The target is COMM domain-containing protein 1 from Dictyostelium discoideum, possibly just one domain of it. The site is a largely helical surface with adjoining loops, and the binder is a nanobody (VHH) of 116 residues. Every structure and binding effect described here is computed, and none has been measured.

Target sequence: MDQPKYFSSLLGFLLKKEYEKDEDCKSLETLKEMVFSEQDDVTLELIEFTYNKCFEIIQKASYSDMQISTFENIVKESDFTTVQQECLNKFWKVNKKKIHEIIYKTTRFNNSLQKISWRIDVKTKSKEISEINEPVSIVELKLKNTNTNNNNNNKNDLIRFEMDKNQLEETLQQINSIQKHLQAKSL

Starting nanobody: QLQLVESGGGLVQAGGSMRLSCAASGTYTTPVMGWHRQAPGKQRELVAKIFKDIIIIDDSVKGRFTISRDNTKNTVYLQMNSLKVEDTAVYYCAARLPSNLSRQYWGQGTQVTVSS

Residues are numbered sequentially along each chain, not by an antibody scheme. Each round applies one or more swaps to the incumbent, the best nanobody so far, and swaps are carried forward only when they improve on it.

## Round 1: positions 54, 57 and 101

I54→W + I57→D + L101→A is predicted to be neutral. Tryptophan keeps the contacts with target S9, F13 and K16, trading M34 for G12. D57 adds a salt bridge to target K5, while the small A101 loses target E29 and T30 and picks up M34. Gains and losses may cancel, and the starting design stays.

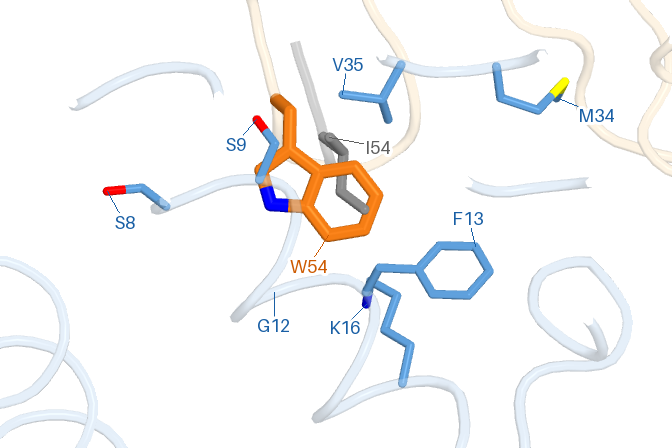
I54→W beside target S9, G12, F13 and K16, with the old side chain gray, the new one orange and target residues blue. Here and below, any dashes link polar atoms that lie close in one sampled model; some don't hold up in repeat predictions, and the text doesn't count them.

## Round 2: positions 52, 54 and 96

With K52→Y + I54→E + R96→S, predicted affinity decreases sharply. In the incumbent, K52 forms salt bridges with target D22 and D24, R96 pairs with target E33, and I54 lies against target F13 and M34. The variant cannot be placed reliably. Removing two positive charges and adding a negative one probably suits this acidic site poorly.

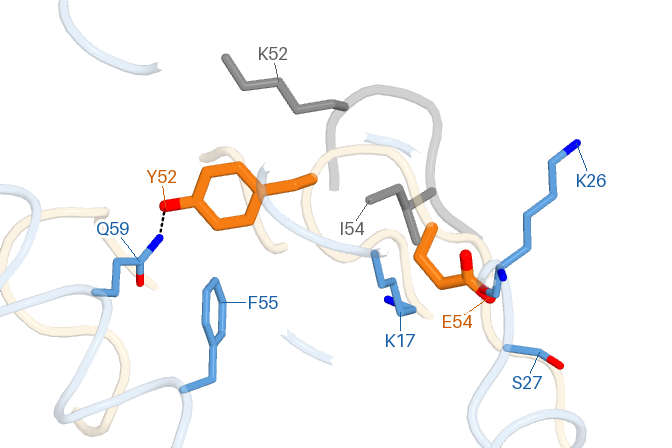
I54→E and K52→Y near target K17, K26, S27, F55 and Q59, with the old binder overlaid on the new pose.

## Round 3: position 102

S102→H leaves predicted binding unchanged. Neither serine nor histidine at this CDR3 position makes a lasting contact with the target, and the swap is not kept.

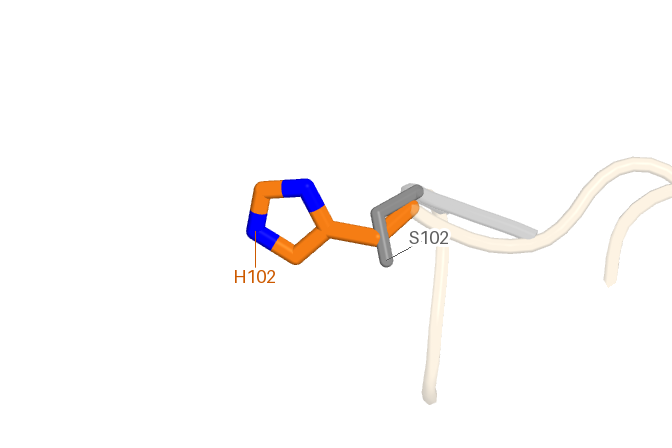
S102→H, with no target residue near enough to draw.

## Round 4: positions 50, 51 and 55

I50→M + F51→N + I55→W is predicted to be strongly deleterious, and no dependable binding arrangement emerges. Of these CDR2 residues, the isoleucines only graze the target, whereas F51 sits among target D24, C25, T30 and M34. Exchanging that ring for a small polar amide is a likely cause, though the swaps are not tested separately.

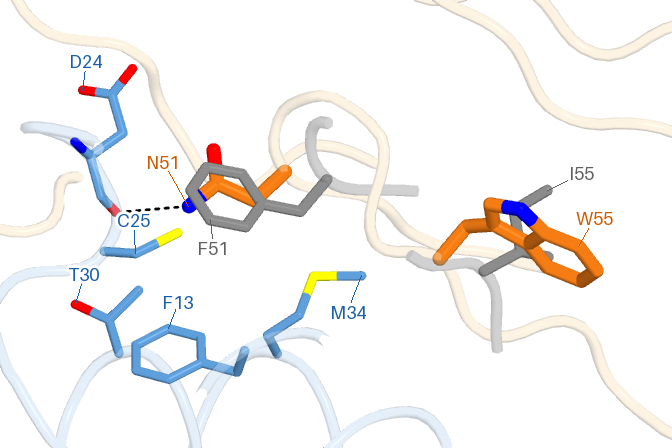
F51→N and I55→W with target F13, D24, C25, T30 and M34.

## Round 5: position 98

P98→R is expected to enhance affinity, and this design becomes the incumbent. The CDR3 proline hardly reaches target D24 and T30, but arginine forms salt bridges with target E23 and D24. A long, positive side chain appears well matched to this acidic loop.

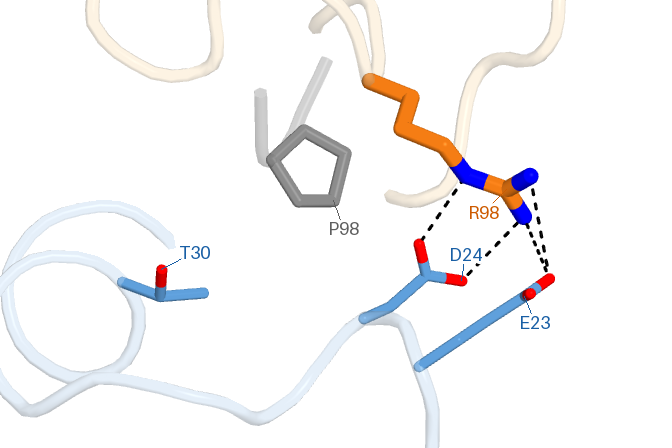
P98→R beside target E23, D24 and T30.

## Round 6: positions 57, 101 and 102

Predicted affinity increases with I57→Y + L101→I + S102→H, and all three are carried forward. Y57 retains a backbone hydrogen bond to target K5. I101 keeps target M34 and exchanges T30 for E29 and E33. H102 rests against both glutamates and hydrogen-bonds to E29, where serine only brushed E33. Histidine made no stable contact in round 3, so its role may depend on its neighbours, and no single swap can take the credit.

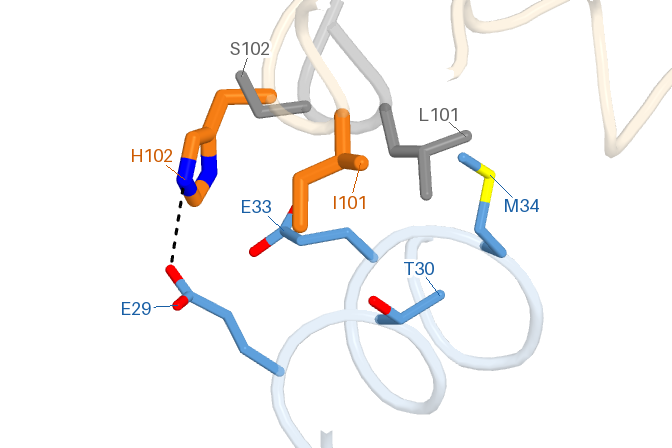
L101→I and S102→H with target E29, T30, E33 and M34.

## Round 7: positions 51, 56 and 104

F51→Y + I56→E + Q104→K is expected to reduce affinity greatly, and the binder's placement becomes uncertain. The incumbent's F51 contacts target F13, D24, C25, M34 and V35, its I56 meets target Y6, and Q104 is peripheral. A hydroxyl and a carboxylate may be poorly tolerated at those largely nonpolar contacts.

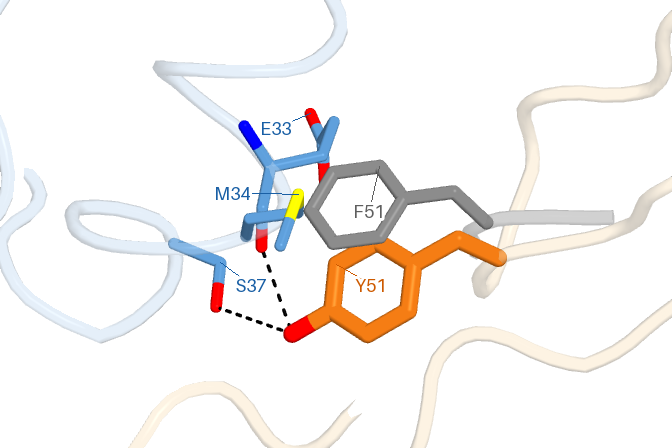
F51→Y near target E33, M34 and S37, with the old binder overlaid on the new pose.

## Round 8: position 31

P31→L is predicted to be neutral and is not retained. Leucine touches target D24 and M34 just as the CDR1 proline does, so the longer side chain finds no new partner.

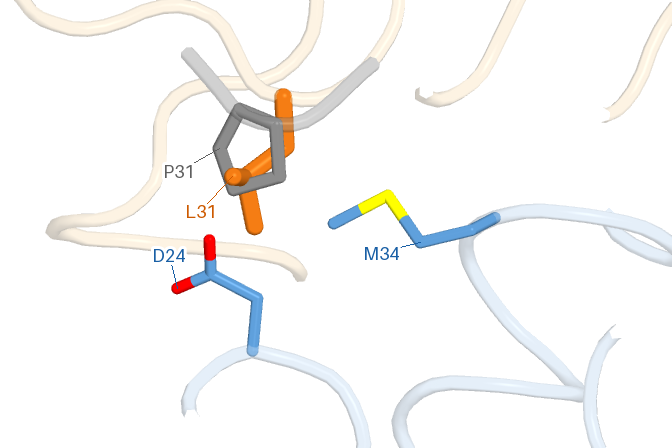
P31→L beside target D24 and M34.

## Round 9: positions 49, 53 and 56

Predicted binding is much reduced by K49→H + D53→W + I56→N, and the binder shifts on the target. H49 loses lysine's hydrogen bonds to target S37 and the M34 and V35 backbone, along with its salt bridge to E38. W53 spreads over target S9, G12, F13 and K16 but gives up the salt bridge to K16. N56 leaves target Y6 for a hydrogen bond to the M34 backbone. The new contacts apparently cannot make up for those lost.

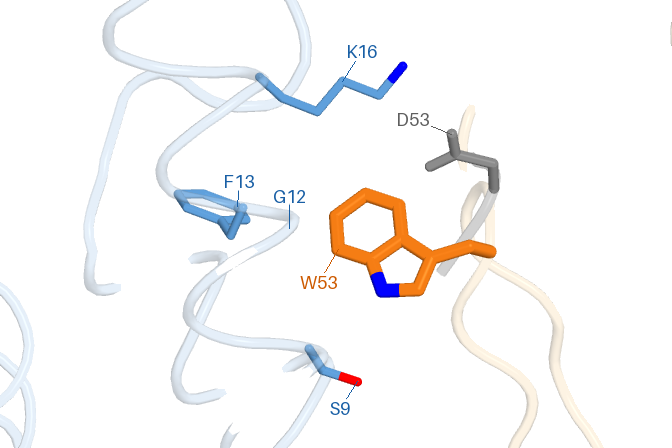
D53→W with target S9, G12, F13 and K16.

## Round 10: positions 49, 51 and 101

For K49→Y + F51→R + I101→V, predicted affinity decreases steeply, and the modelled complex is unreliable. The swaps remove K49's charged hydrogen-bond donor, put a charge where F51 meets hydrophobic target residues, and shorten I101 beside target M34. The first two seem likelier causes, but neither is isolated.

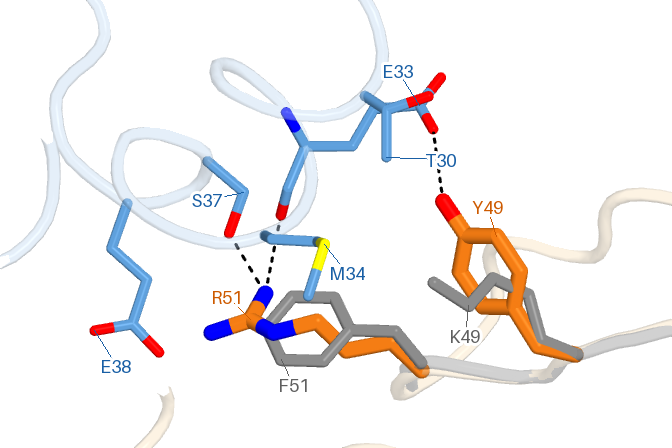
F51→R and K49→Y near target T30, E33, M34, S37 and E38, with the old binder overlaid on the new pose.

## Round 11: position 52

K52→H is predicted to be deleterious. Histidine still lies against target K16 and D24, but the salt bridges to D22 and D24 become hydrogen bonds. Since histidine is mostly uncharged at neutral pH, this suggests that the charge itself matters.

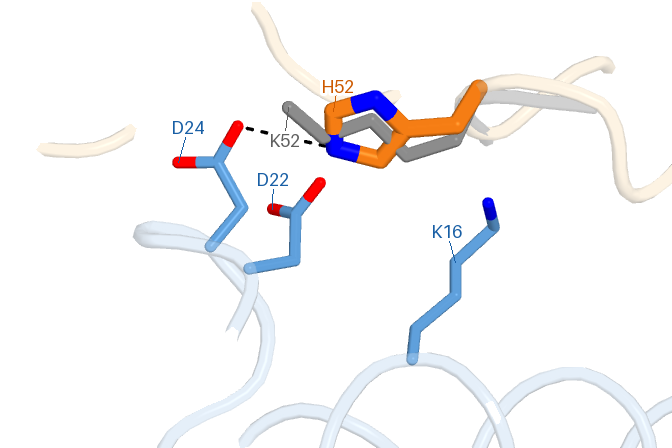
K52→H beside target K16, D22 and D24.

## Round 12: position 96

R96→N is expected to reduce affinity substantially. The CDR3 arginine forms a salt bridge with target E33, hydrogen-bonds to its backbone and leans on M34. The short, neutral asparagine scarcely reaches E33, and binder K49 also loses its bonds to the target M34 and V35 backbone. Both reach and charge probably count here.

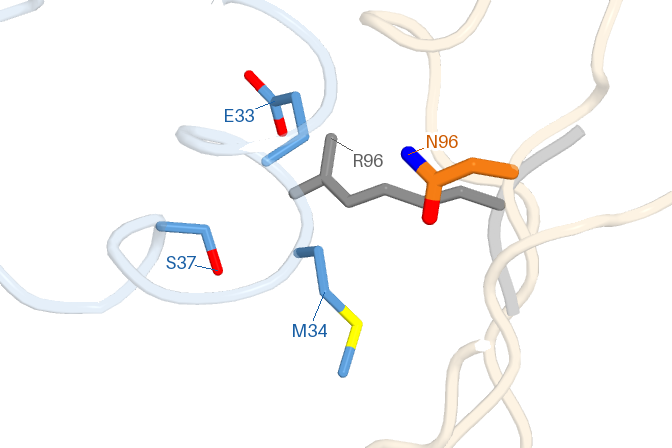
R96→N with target E33, M34 and S37.

## Round 13: position 101

Predicted binding is reduced with I101→K. Lysine hydrogen-bonds to target S27 and T30 but abandons isoleucine's contacts with E29, E33 and M34, while binder H102 loses hold of target E29. Nearby acidic residues are evidently no guarantee that a positive charge will help.

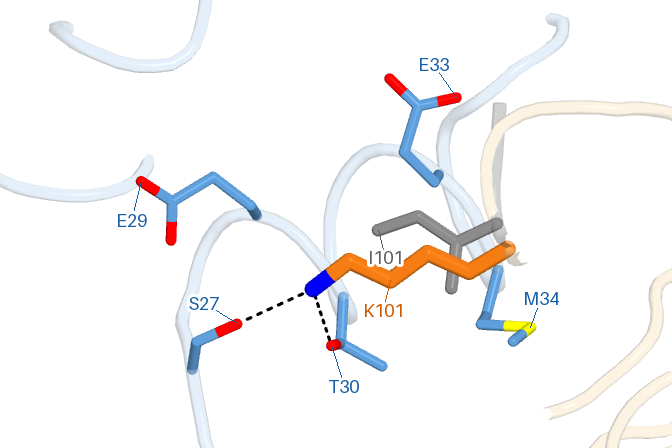
I101→K with target S27, E29, T30, E33 and M34.

## Round 14: position 101 again

I101→P leaves predicted affinity about the same, so isoleucine stays. Proline only skims target E33 and M34. Binder H102 moves its hydrogen bond from target E29 to E33, and binder R96 trades its E33 salt bridge for a hydrogen bond to target S37. Close packing at 101 seems dispensable, perhaps because the neighbours find other partners.

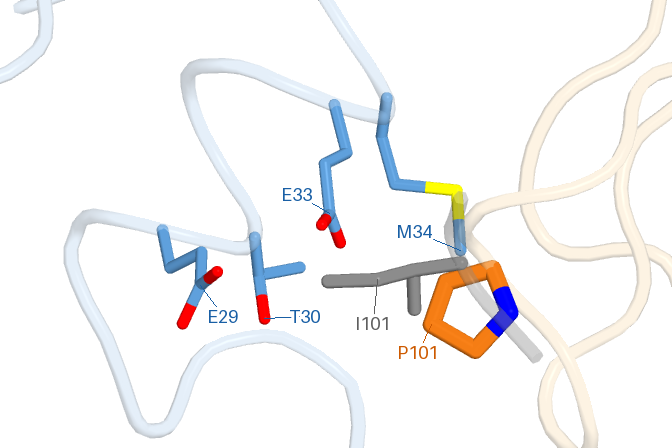
I101→P beside target E29, T30, E33 and M34.

## Round 15: positions 32, 52 and 102

V32→L + K52→H + H102→S is predicted to be deleterious. L32 keeps valine's contact with target M34, H52 again replaces the salt bridges to target D22 and D24 with hydrogen bonds, and S102 loses target E29. Round 11 suggests that K52→H could suffice to explain this, leaving the other two effects unresolved.

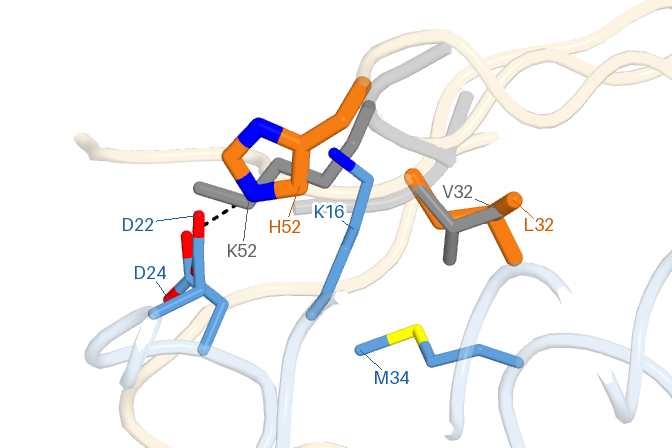
K52→H and V32→L with target K16, D22, D24 and M34.

## Round 16: positions 53, 96 and 98

D53→Q + R96→D + R98→T brings a large decrease in predicted affinity, with no trustworthy placement of the binder. The original residues form salt bridges with the target: D53 with K16, R96 with E33, and R98 with E23 and D24. Losing these pairings probably hurts, and D96 may also repel target E33.

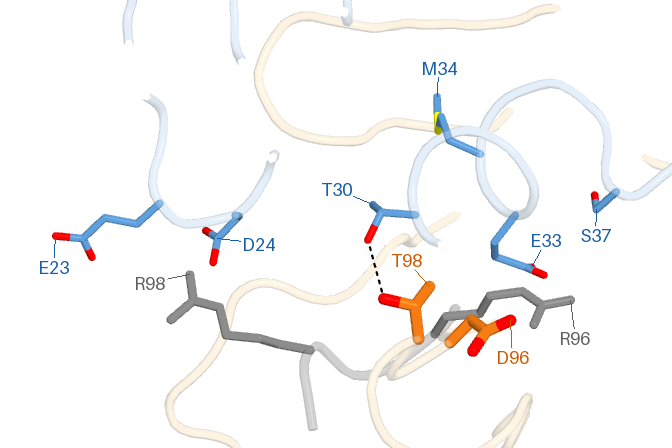
R96→D and R98→T with target E23, D24, E33 and M34.

## Round 17: positions 28, 31 and 32

Predicted binding is improved by Y28→N + P31→L + V32→L, and these CDR1 swaps join the incumbent. Position 28 has no persistent target contact before or after. Both leucines keep their predecessors' partners, target D24 and M34 for L31 and M34 for L32. P31→L alone was neutral, and the contacts do not explain the gain.

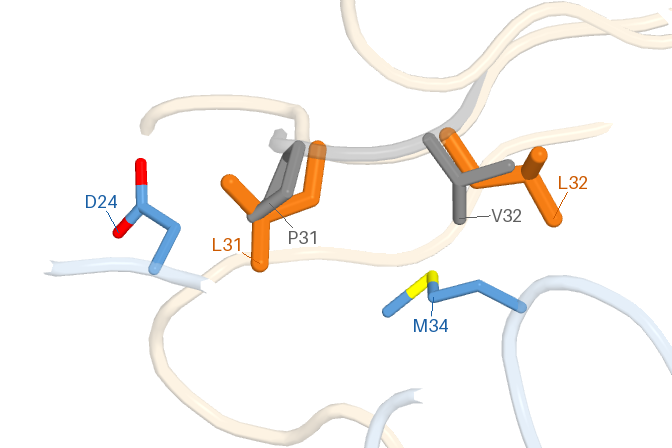
P31→L and V32→L beside target D24 and M34.

## The resulting design

The best design comes from round 17 and carries Y28→N + P31→L + V32→L + I57→Y + P98→R + L101→I + S102→H. Its predicted binding is greatly improved over the start, and its interface is modelled with confidence.

Final nanobody: QLQLVESGGGLVQAGGSMRLSCAASGTNTTLLMGWHRQAPGKQRELVAKIFKDIIIYDDSVKGRFTISRDNTKNTVYLQMNSLKVEDTAVYYCAARLRSNIHRQYWGQGTQVTVSS

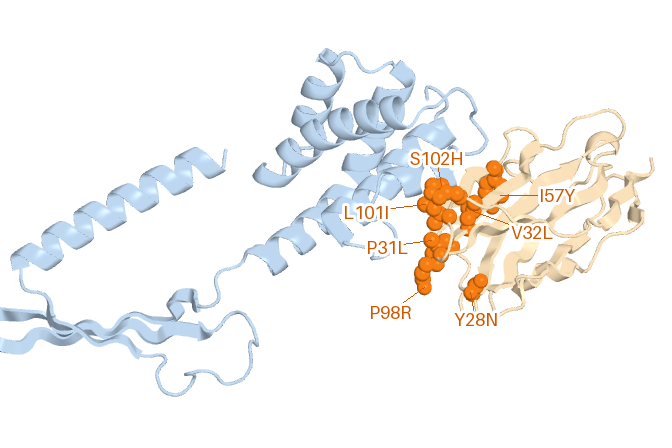
The final complex, with the target pale blue, the binder pale orange and side chains that differ from the start as orange spheres.

## What this target wants

The predictions favor a hydrophobic centre flanked by long, positive side chains. The clearest evidence, from single swaps, supports binder K52 facing target D22 and D24, R96 facing E33, and R98 facing D24.

In the centre, binder F51, I54 and I56 cover target Y6, F13, M34 and V35, with binder L31 and L32 also meeting M34. Binder K49 bonds to the target backbone and E38, while binder D53 and D59 pair with target K16 and K5. Keeping these nonpolar and charged roles looks sensible, although these positions changed mostly in combination, and D59 never did. Binder 57 contacts the target through its backbone and appears permissive, while I101 and H102 belong to a beneficial combination.

The predictions argue against histidine at 52, asparagine at 96 and lysine at 101. They also disfavor every tested combination that replaces K49 or makes F51 or I56 more polar. Added positive charge is favored where it reaches an acidic partner and forms a salt bridge.